An arginine lies at the edge of a largely hydrophobic β-sheet surface on the target, a secretion system C-terminal sorting domain-containing protein from Bacteria candidate phyla. That surface is the site for an 88-residue helical minibinder. The structures and all effects on binding described here are computed predictions, not measurements.

Target sequence, possibly a single domain of the protein: MPEVEQERGWDLGWLSFTNPTDGNLKVRYAYQRPTNLGIVGYDVQGRNCFSFHRRLSGQGTIGLDLTRLPEGVYLLRITEGDHQRIEKLVLLK

Starting binder sequence: MSEEIILALIKILMDLFEELKRRRDGRKKRYSERFFRKLLKQGSEAAEFFEEEAKKNPEIREELKEYKKQFEKFEKYVNEYFKRRRKQ

Computed backbone of the complex, before any changes:
Amino acid sequence: MPEVEQERGWDLGWLSFTNPTDGNLKVRYAYQRPTNLGIVGYDVQGRNCFSFHRRLSGQGTIGLDLTRLPEGVYLLRITEGDHQRIEKLVLLK
Amino acid sequence: MSEEIILALIKILMDLFEELKRRRDGRKKRYSERFFRKLLKQGSEAAEFFEEEAKKNPEIREELKEYKKQFEKFEKYVNEYFKRRRKQ
């Protein structure tokens, strides 16, 4: 009799970013294992405004330059390995 | 994808609504009236966009209905909150 395993991610550590941001988005991370980090930004209509992907481990800070984008609210799809979530980003200039 | 966007927008509206309510405490003043006005514009544009999308993708109708309901509440609150300042 097969059992369905509950999907389990590996330990991700954590990720944080400045919000609101002035357009210089600082992303801080701490990952105990190599993690494929994806951050994709969308406007409120779902149009892709920026993408960032990088394999990271340990801790550090990444700067993303979003100063070209107009002020407003954006949606961030954050992927960390096989985990995914949507976060609000407020851009204030 | 549209459904996910709409659900996220609803959550964002609720978060911002709570932020505006807490602003009466005087402890947090993170967003200006100008910013809230920009949000109303964004929210209205999103509603128009998803209305057209709903003609092609009827599966988003319930989420869109809920979004428009929450947006209307938010809009009324923003307008009332800041209107007295302008008229005074």

In the starting model, binder helix 1 forms a salt bridge from Glu4 to target Arg77 and lays Ile5, Ala8, Leu9 and Ile12 across a patch that includes target Val44, Val73 and Leu75. Binder Tyr31 and Phe35 cover target Val90 and Leu92, and helix 2 continues past target Glu71 to Gln45. This is the first working design, and each variant is made from and compared with the working design at that point.

## Variant 1: M1F, E4D, F49L

The combination of M1F, E4D and F49L ranks lower than the starting design. Binder residue 1 moves from target Arg77 to Gln45 and Gly46, while Asp4 keeps the salt bridge and Leu49 stays against target Gln45. Some contacts form elsewhere, but binder Gln42 loses its hydrogen bond to the target Val73 backbone, and Ala46 leaves target Val44. These losses may account for the drop, which cannot be assigned to one mutation.

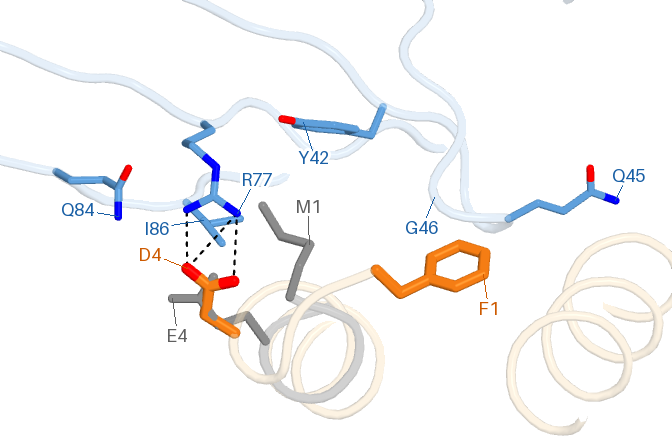
E4D and M1F near target Gln45, Gly46, Arg77 and Ile86, with old side chains in gray, new ones in orange and target residues in blue. In every panel, a dashed line is a polar contact in that particular model; the text follows the consensus of the predictions, so the two can differ.

## Variant 2: E4P, F35W

Together, E4P and F35W are predicted to impair binding. The variant cannot be placed reliably on the target, so its contacts are unknown. Proline removes the charge that pairs with target Arg77, and tryptophan may be too bulky where binder Phe35 meets target Gly72, Val90 and Leu92.

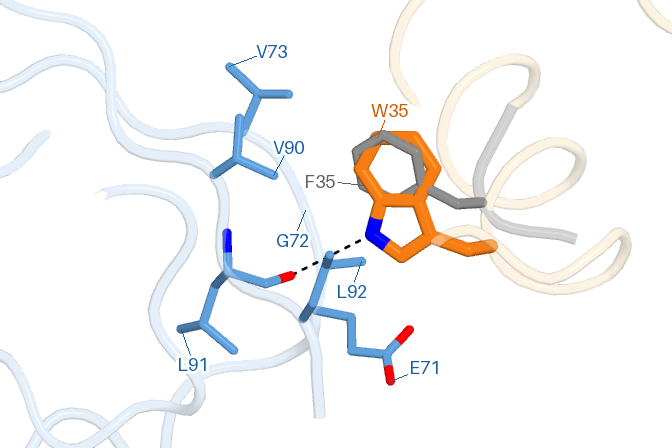
F35W beside target Gly72, Val90 and Leu92.

## Variant 3: I5V, Y31I, L39Y

The calculation strongly disfavors the combination of I5V, Y31I and L39Y, and gives no dependable binding geometry. All three mutations alter existing packing: binder Ile5 on target Gly46 and Leu75, Tyr31 on target Pro20, Val90 and Leu92, and Leu39 on target Val73. Shrinking the first two side chains could leave gaps, and enlarging the third could cause crowding.

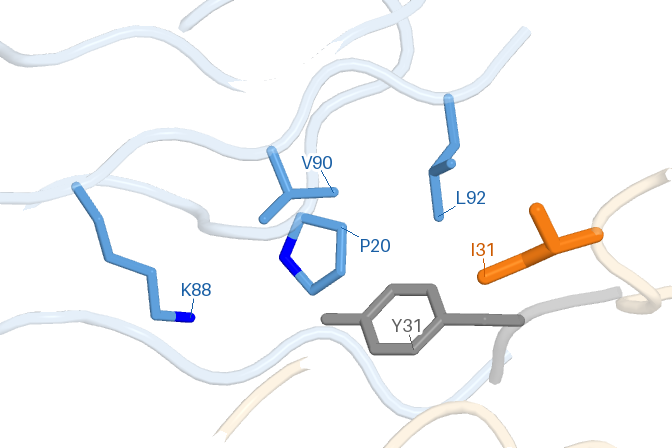
Y31I with target Pro20, Val90 and Leu92.

## Variant 4: I12M

I12M ranks far higher than the starting design. Binder Ile12 touches target Val73 and Lys88, and Met12 keeps both while also reaching target Tyr74 and Leu75. The longer, unbranched side chain probably follows the sheet surface more closely.

Neighboring residues adjust. Binder Ile5 trades target Leu75 for Tyr42, Leu9 gains target Leu75, Leu13 gains target Val44, and Leu39 leaves target Val73. This variant becomes the working design.

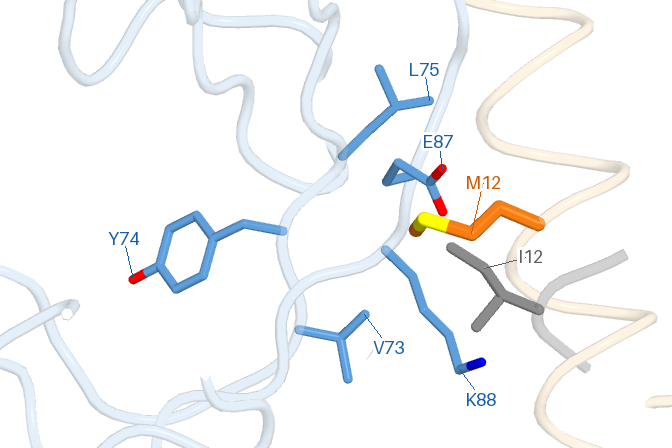
I12M against target Val73, Tyr74, Leu75 and Lys88.

## Variant 5: A8L, Y31Q, A46Q

With A8L, Y31Q and A46Q, the binder ranks far worse and has no reliable placement. In the working design, Ala8 grazes target Leu75 and Ala46 rests on target Val44, so longer side chains might push the helices off the sheet. Y31Q also removes the ring that covers target Leu92. The three effects cannot be separated.

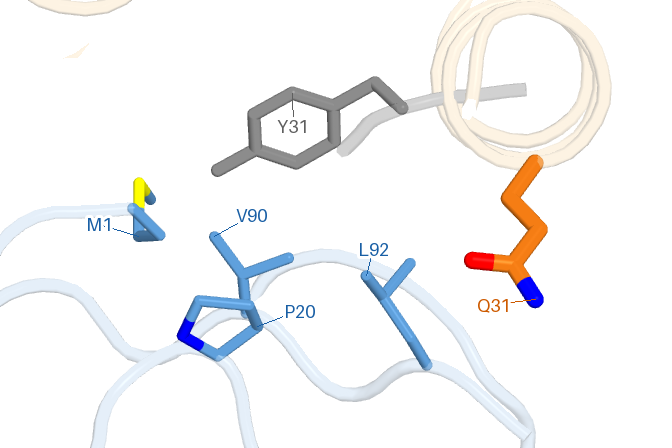
Y31Q near target Pro20, Val90 and Leu92, with the variant laid onto the earlier design's pose.

## Variant 6: R30M, Y31I

The pair R30M and Y31I is predicted to be harmful. Binder Tyr31 lies against target Leu92 and Arg30 brushes it, whereas neither replacement holds a consistent contact with the target. As with variants 3 and 5, the result fits a need for tyrosine's large ring in this loop, although none of them isolates position 31.

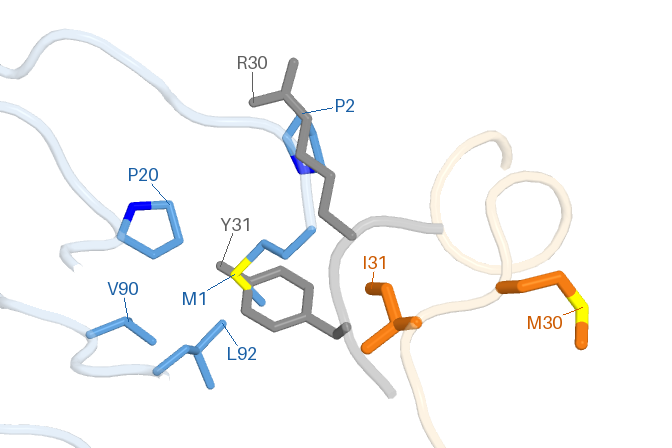
Y31I and R30M near target Pro20, Val90 and Leu92.

## Variant 7: E4Q

On its own, E4Q is predicted to impair binding severely. Binder Glu4 forms the salt bridge to target Arg77, and with glutamine in its place the model finds no well-defined complex. Because the two side chains are nearly the same size, the negative charge is the likely requirement.

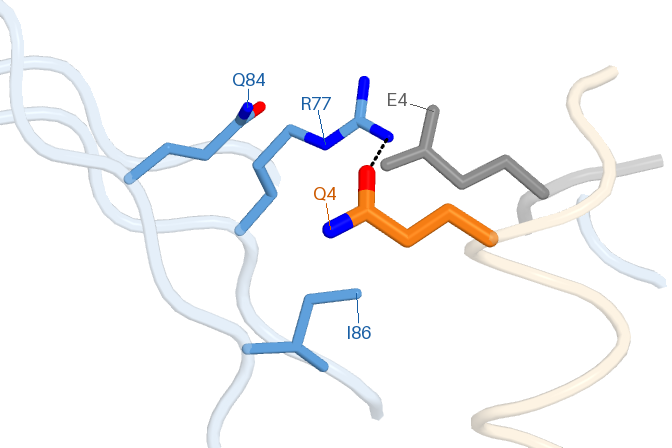
E4Q beside target Arg77, Gln84 and Ile86.

## Variant 8: M1L, E45K

M1L combined with E45K is favored by the calculation. Binder Met1 only skims target Gly46, whereas Leu1 settles against both Gly46 and the aromatic Tyr42 of the target. Binder Lys45 makes fuller contact with target Gln45 than the glutamate does, and Phe49 gains target Gly46. Closer packing around this target loop plausibly explains the gain, though either mutation could be responsible. Both are carried forward.

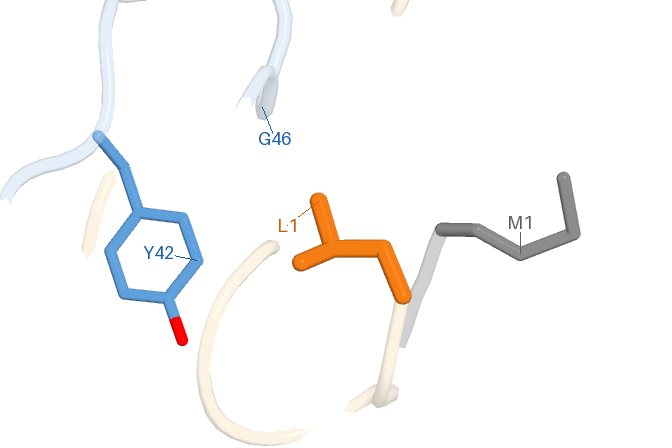
M1L next to target Tyr42 and Gly46.

## Variant 9: D25E

D25E leaves the ranking essentially unchanged. Binder residue 25 lies in a loop and makes no persistent target contact with either side chain, and the charge is conserved. The working design keeps Asp25.

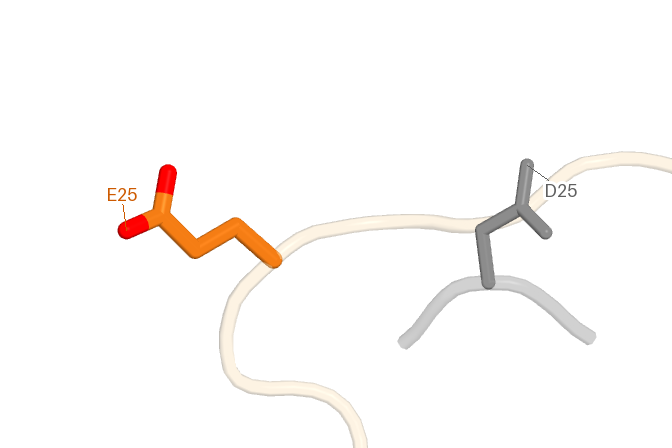
D25E, with the old binder laid onto the new pose and no target residue close enough to be drawn.

## Variant 10: A8G, R84E

The variant carrying A8G and R84E ranks far lower. Binder Ala8 sits against target Ile86 in the working design, while Gly8 only grazes target Leu75. Despite a few gains elsewhere, the binder also loses contacts from Leu1 to target Tyr42 and from Leu13 to target Val44, as well as a salt bridge from Glu19 to target Lys88.

Glycine may loosen helix 1, since it removes a methyl group and makes the backbone more flexible. Binder residue 84 has no stable target contact, but its charge reversal could act indirectly.

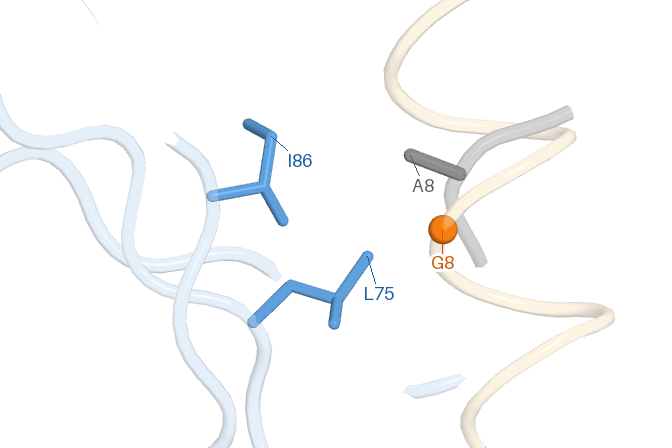
A8G facing target Leu75 and Ile86.

## Variant 11: L16V

L16V is predicted to be harmless, with no clear gain. Both side chains contact target Val73 and Lys88, which suggests that a smaller hydrophobic residue suffices on this turn of helix 1. The binder retains Leu16.

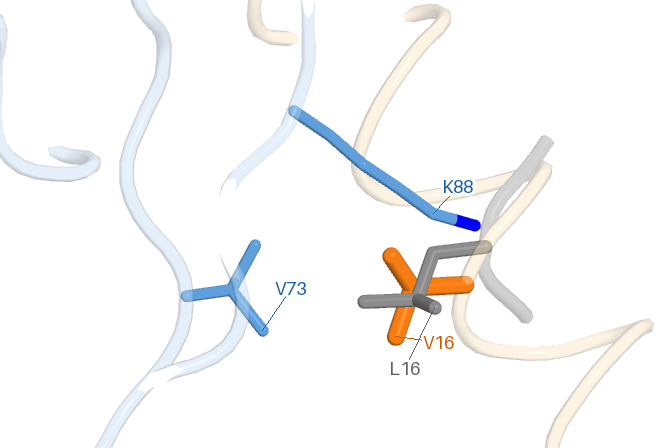
L16V against target Val73 and Lys88.

## Variant 12: A46I

The A46I variant ranks about level with the working design. Although larger than alanine, Ile46 makes only marginal contact with target Val44. Binder helix 2 gains contacts with target Val73, Gln45 and the Glu71 backbone, while binder Leu1, Ala8 and Leu13 lose theirs with target Tyr42, Ile86 and Val44, respectively. The changes appear to offset each other, and the mutation is not adopted.

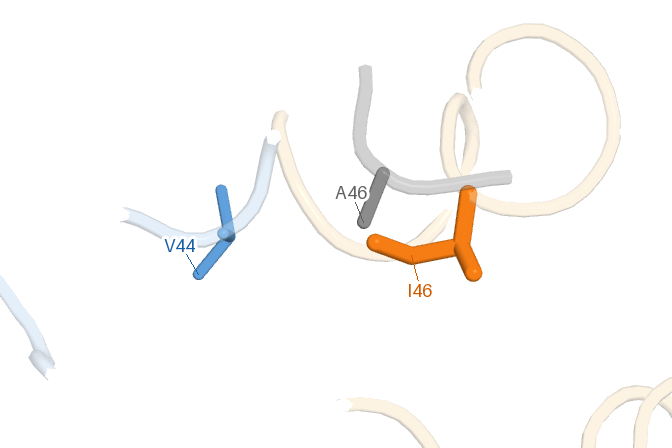
A46I beside target Val44.

## Variant 13: L9Y

L9Y is strongly disfavored by the calculation. Binder Leu9 fits against target Val44 and Leu75 in the hydrophobic middle of the interface, and the tyrosine variant yields no trustworthy arrangement of the two chains. A rigid ring with a polar hydroxyl is probably hard to bury in that space.

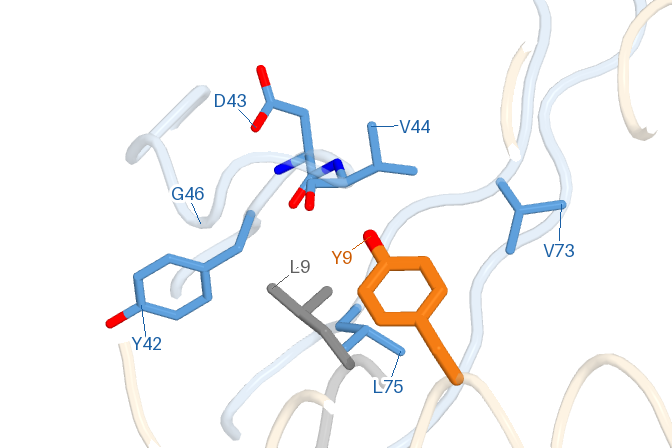
L9Y among target Tyr42, Val44, Val73 and Leu75.

## Variant 14: E18M, K45D, L64R

Taken together, E18M, K45D and L64R are predicted to improve binding. Binder Asp45 contacts target Gln45 as the lysine does, and residues 18 and 64 have no sustained target contact before or after. The only added contact is between binder Lys38 and target Glu71, so the contacts do little to explain the gain. All three mutations enter the working design.

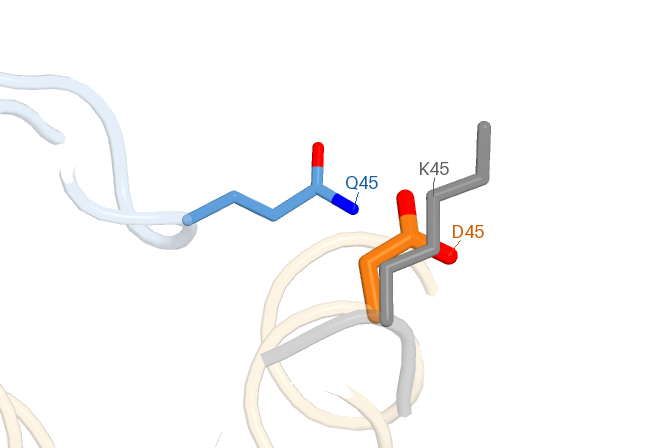
K45D next to target Gln45.

## Variant 15: K38A, R84E

Pairing K38A with R84E gives a variant that ranks far worse. Binder Ala38 still touches target Glu71, and residue 84 remains off the interface, so the contacts do not explain the loss. One possibility is electrostatic: K38A removes a positive charge next to the target glutamate, and R84E makes the binder more negative.

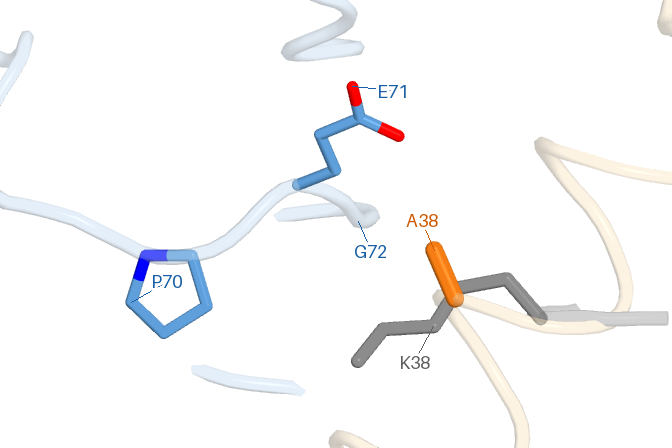
K38A beside target Pro70, Glu71 and Gly72.

## Variant 16: A8G, R24P, K38A

A8G, R24P and K38A are jointly predicted to be very harmful. Binder Gly8 again gives up target Ile86, Ala38 only brushes target Glu71, and loop residue 24 stays off the interface. Some contacts appear, including a hydrogen bond from binder Ser2 to target Arg77. However, binder Met12, Leu13 and Leu16 lose target Tyr74, Val44 and Val73, respectively, which again suggests a poorly seated helix 1. Variants 10, 15 and 16 overlap, but no mutation is common to all three.

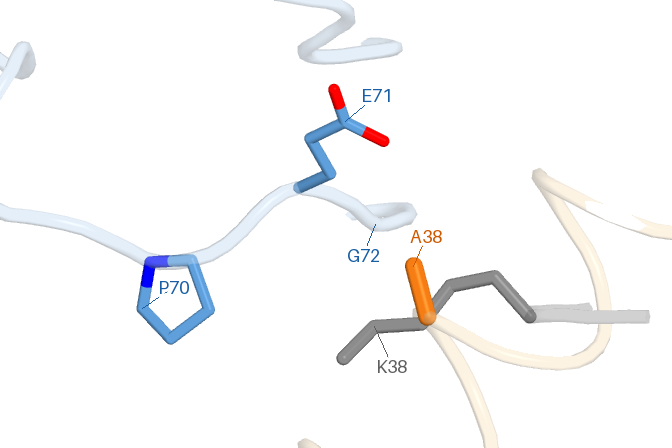
K38A in this variant, with target Pro70, Glu71 and Gly72.

## Variant 17: R37N, A46L, R61A

The set R37N, A46L and R61A ranks far lower, and its position on the target is uncertain. Of the three original binder residues, only Ala46 makes a stable contact, with target Val44. That makes A46L the likeliest cause, although this variant alone cannot establish it.

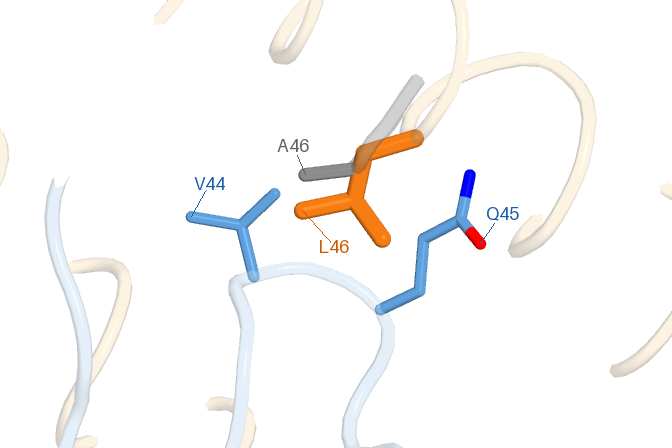
A46L near target Val44 and Gln45.

## Variant 18: A46L

A46L alone also ranks far worse and leaves the complex poorly defined, so it is enough to produce a loss like that of variant 17. Leucine probably does not fit where binder Ala46 meets target Val44. Since isoleucine is tolerated in variant 12, albeit in an earlier working design, shape seems to matter more than volume alone.

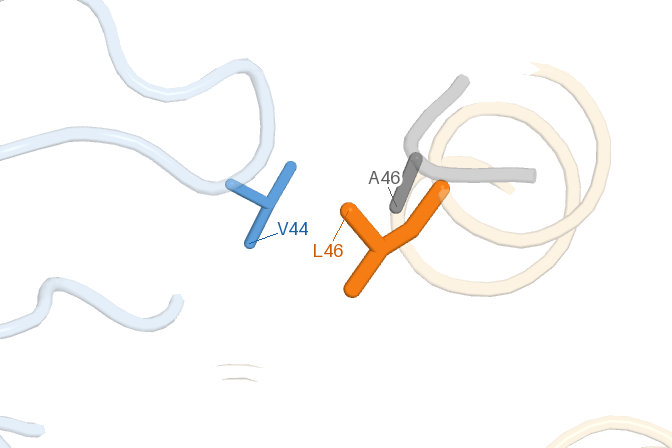
A46L beside target Val44.

## The resulting design

The best design is variant 14, which ranks far higher than the start and has a confidently predicted interface. It differs from the starting binder by M1L, I12M, E18M, E45D and L64R.

Final binder sequence: LSEEIILALIKMLMDLFMELKRRRDGRKKRYSERFFRKLLKQGSDAAEFFEEEAKKNPEIREERKEYKKQFEKFEKYVNEYFKRRRKQ

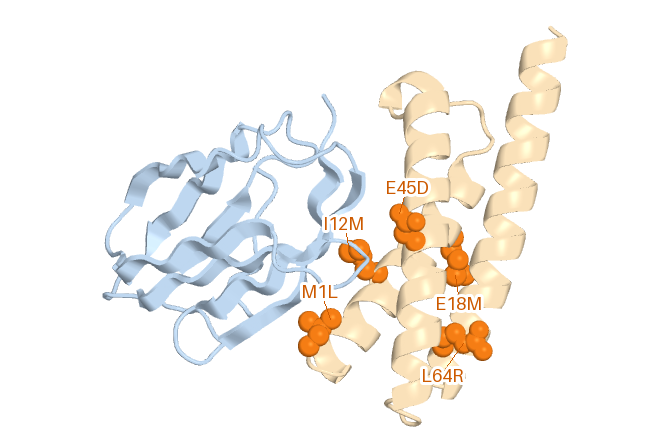
The whole final complex, with the target in pale blue, the binder in pale orange and the side chains that differ from the start as orange spheres.

## What the target wants from a binder

The predictions favor a helix that lays aliphatic side chains across target Val44, Val73 and Leu75. The clearest preference is for methionine at binder position 12, the only gain traced to a single mutation. Binder Leu9, Leu13 and either leucine or valine at 16 complete this face, with Ala8 on target Ile86 and Leu1 on target Tyr42 and Gly46. Salt bridges flank it: a negative charge at binder position 4 is strongly favored opposite target Arg77, and Glu19 pairs with target Lys88 in the model, though it is not tested by mutation.

Along the second contact strip, the favored design keeps aromatic Tyr31 and Phe35 over target Leu92 and Lys38 beside target Glu71, preferences that rest on combined mutations. Binder Gln42 hydrogen-bonds to the target Val73 backbone, Ala46 fits against target Val44, and Phe49 covers target Gln45 and Gly46. Binder position 45 appears to accept either charge.

The calculation most clearly disfavors neutralizing binder Glu4, placing tyrosine at 9 and placing leucine at 46. Less directly, it argues against glycine or leucine at 8, against replacing Tyr31, and against removing the positive charges at 38 and 84 together.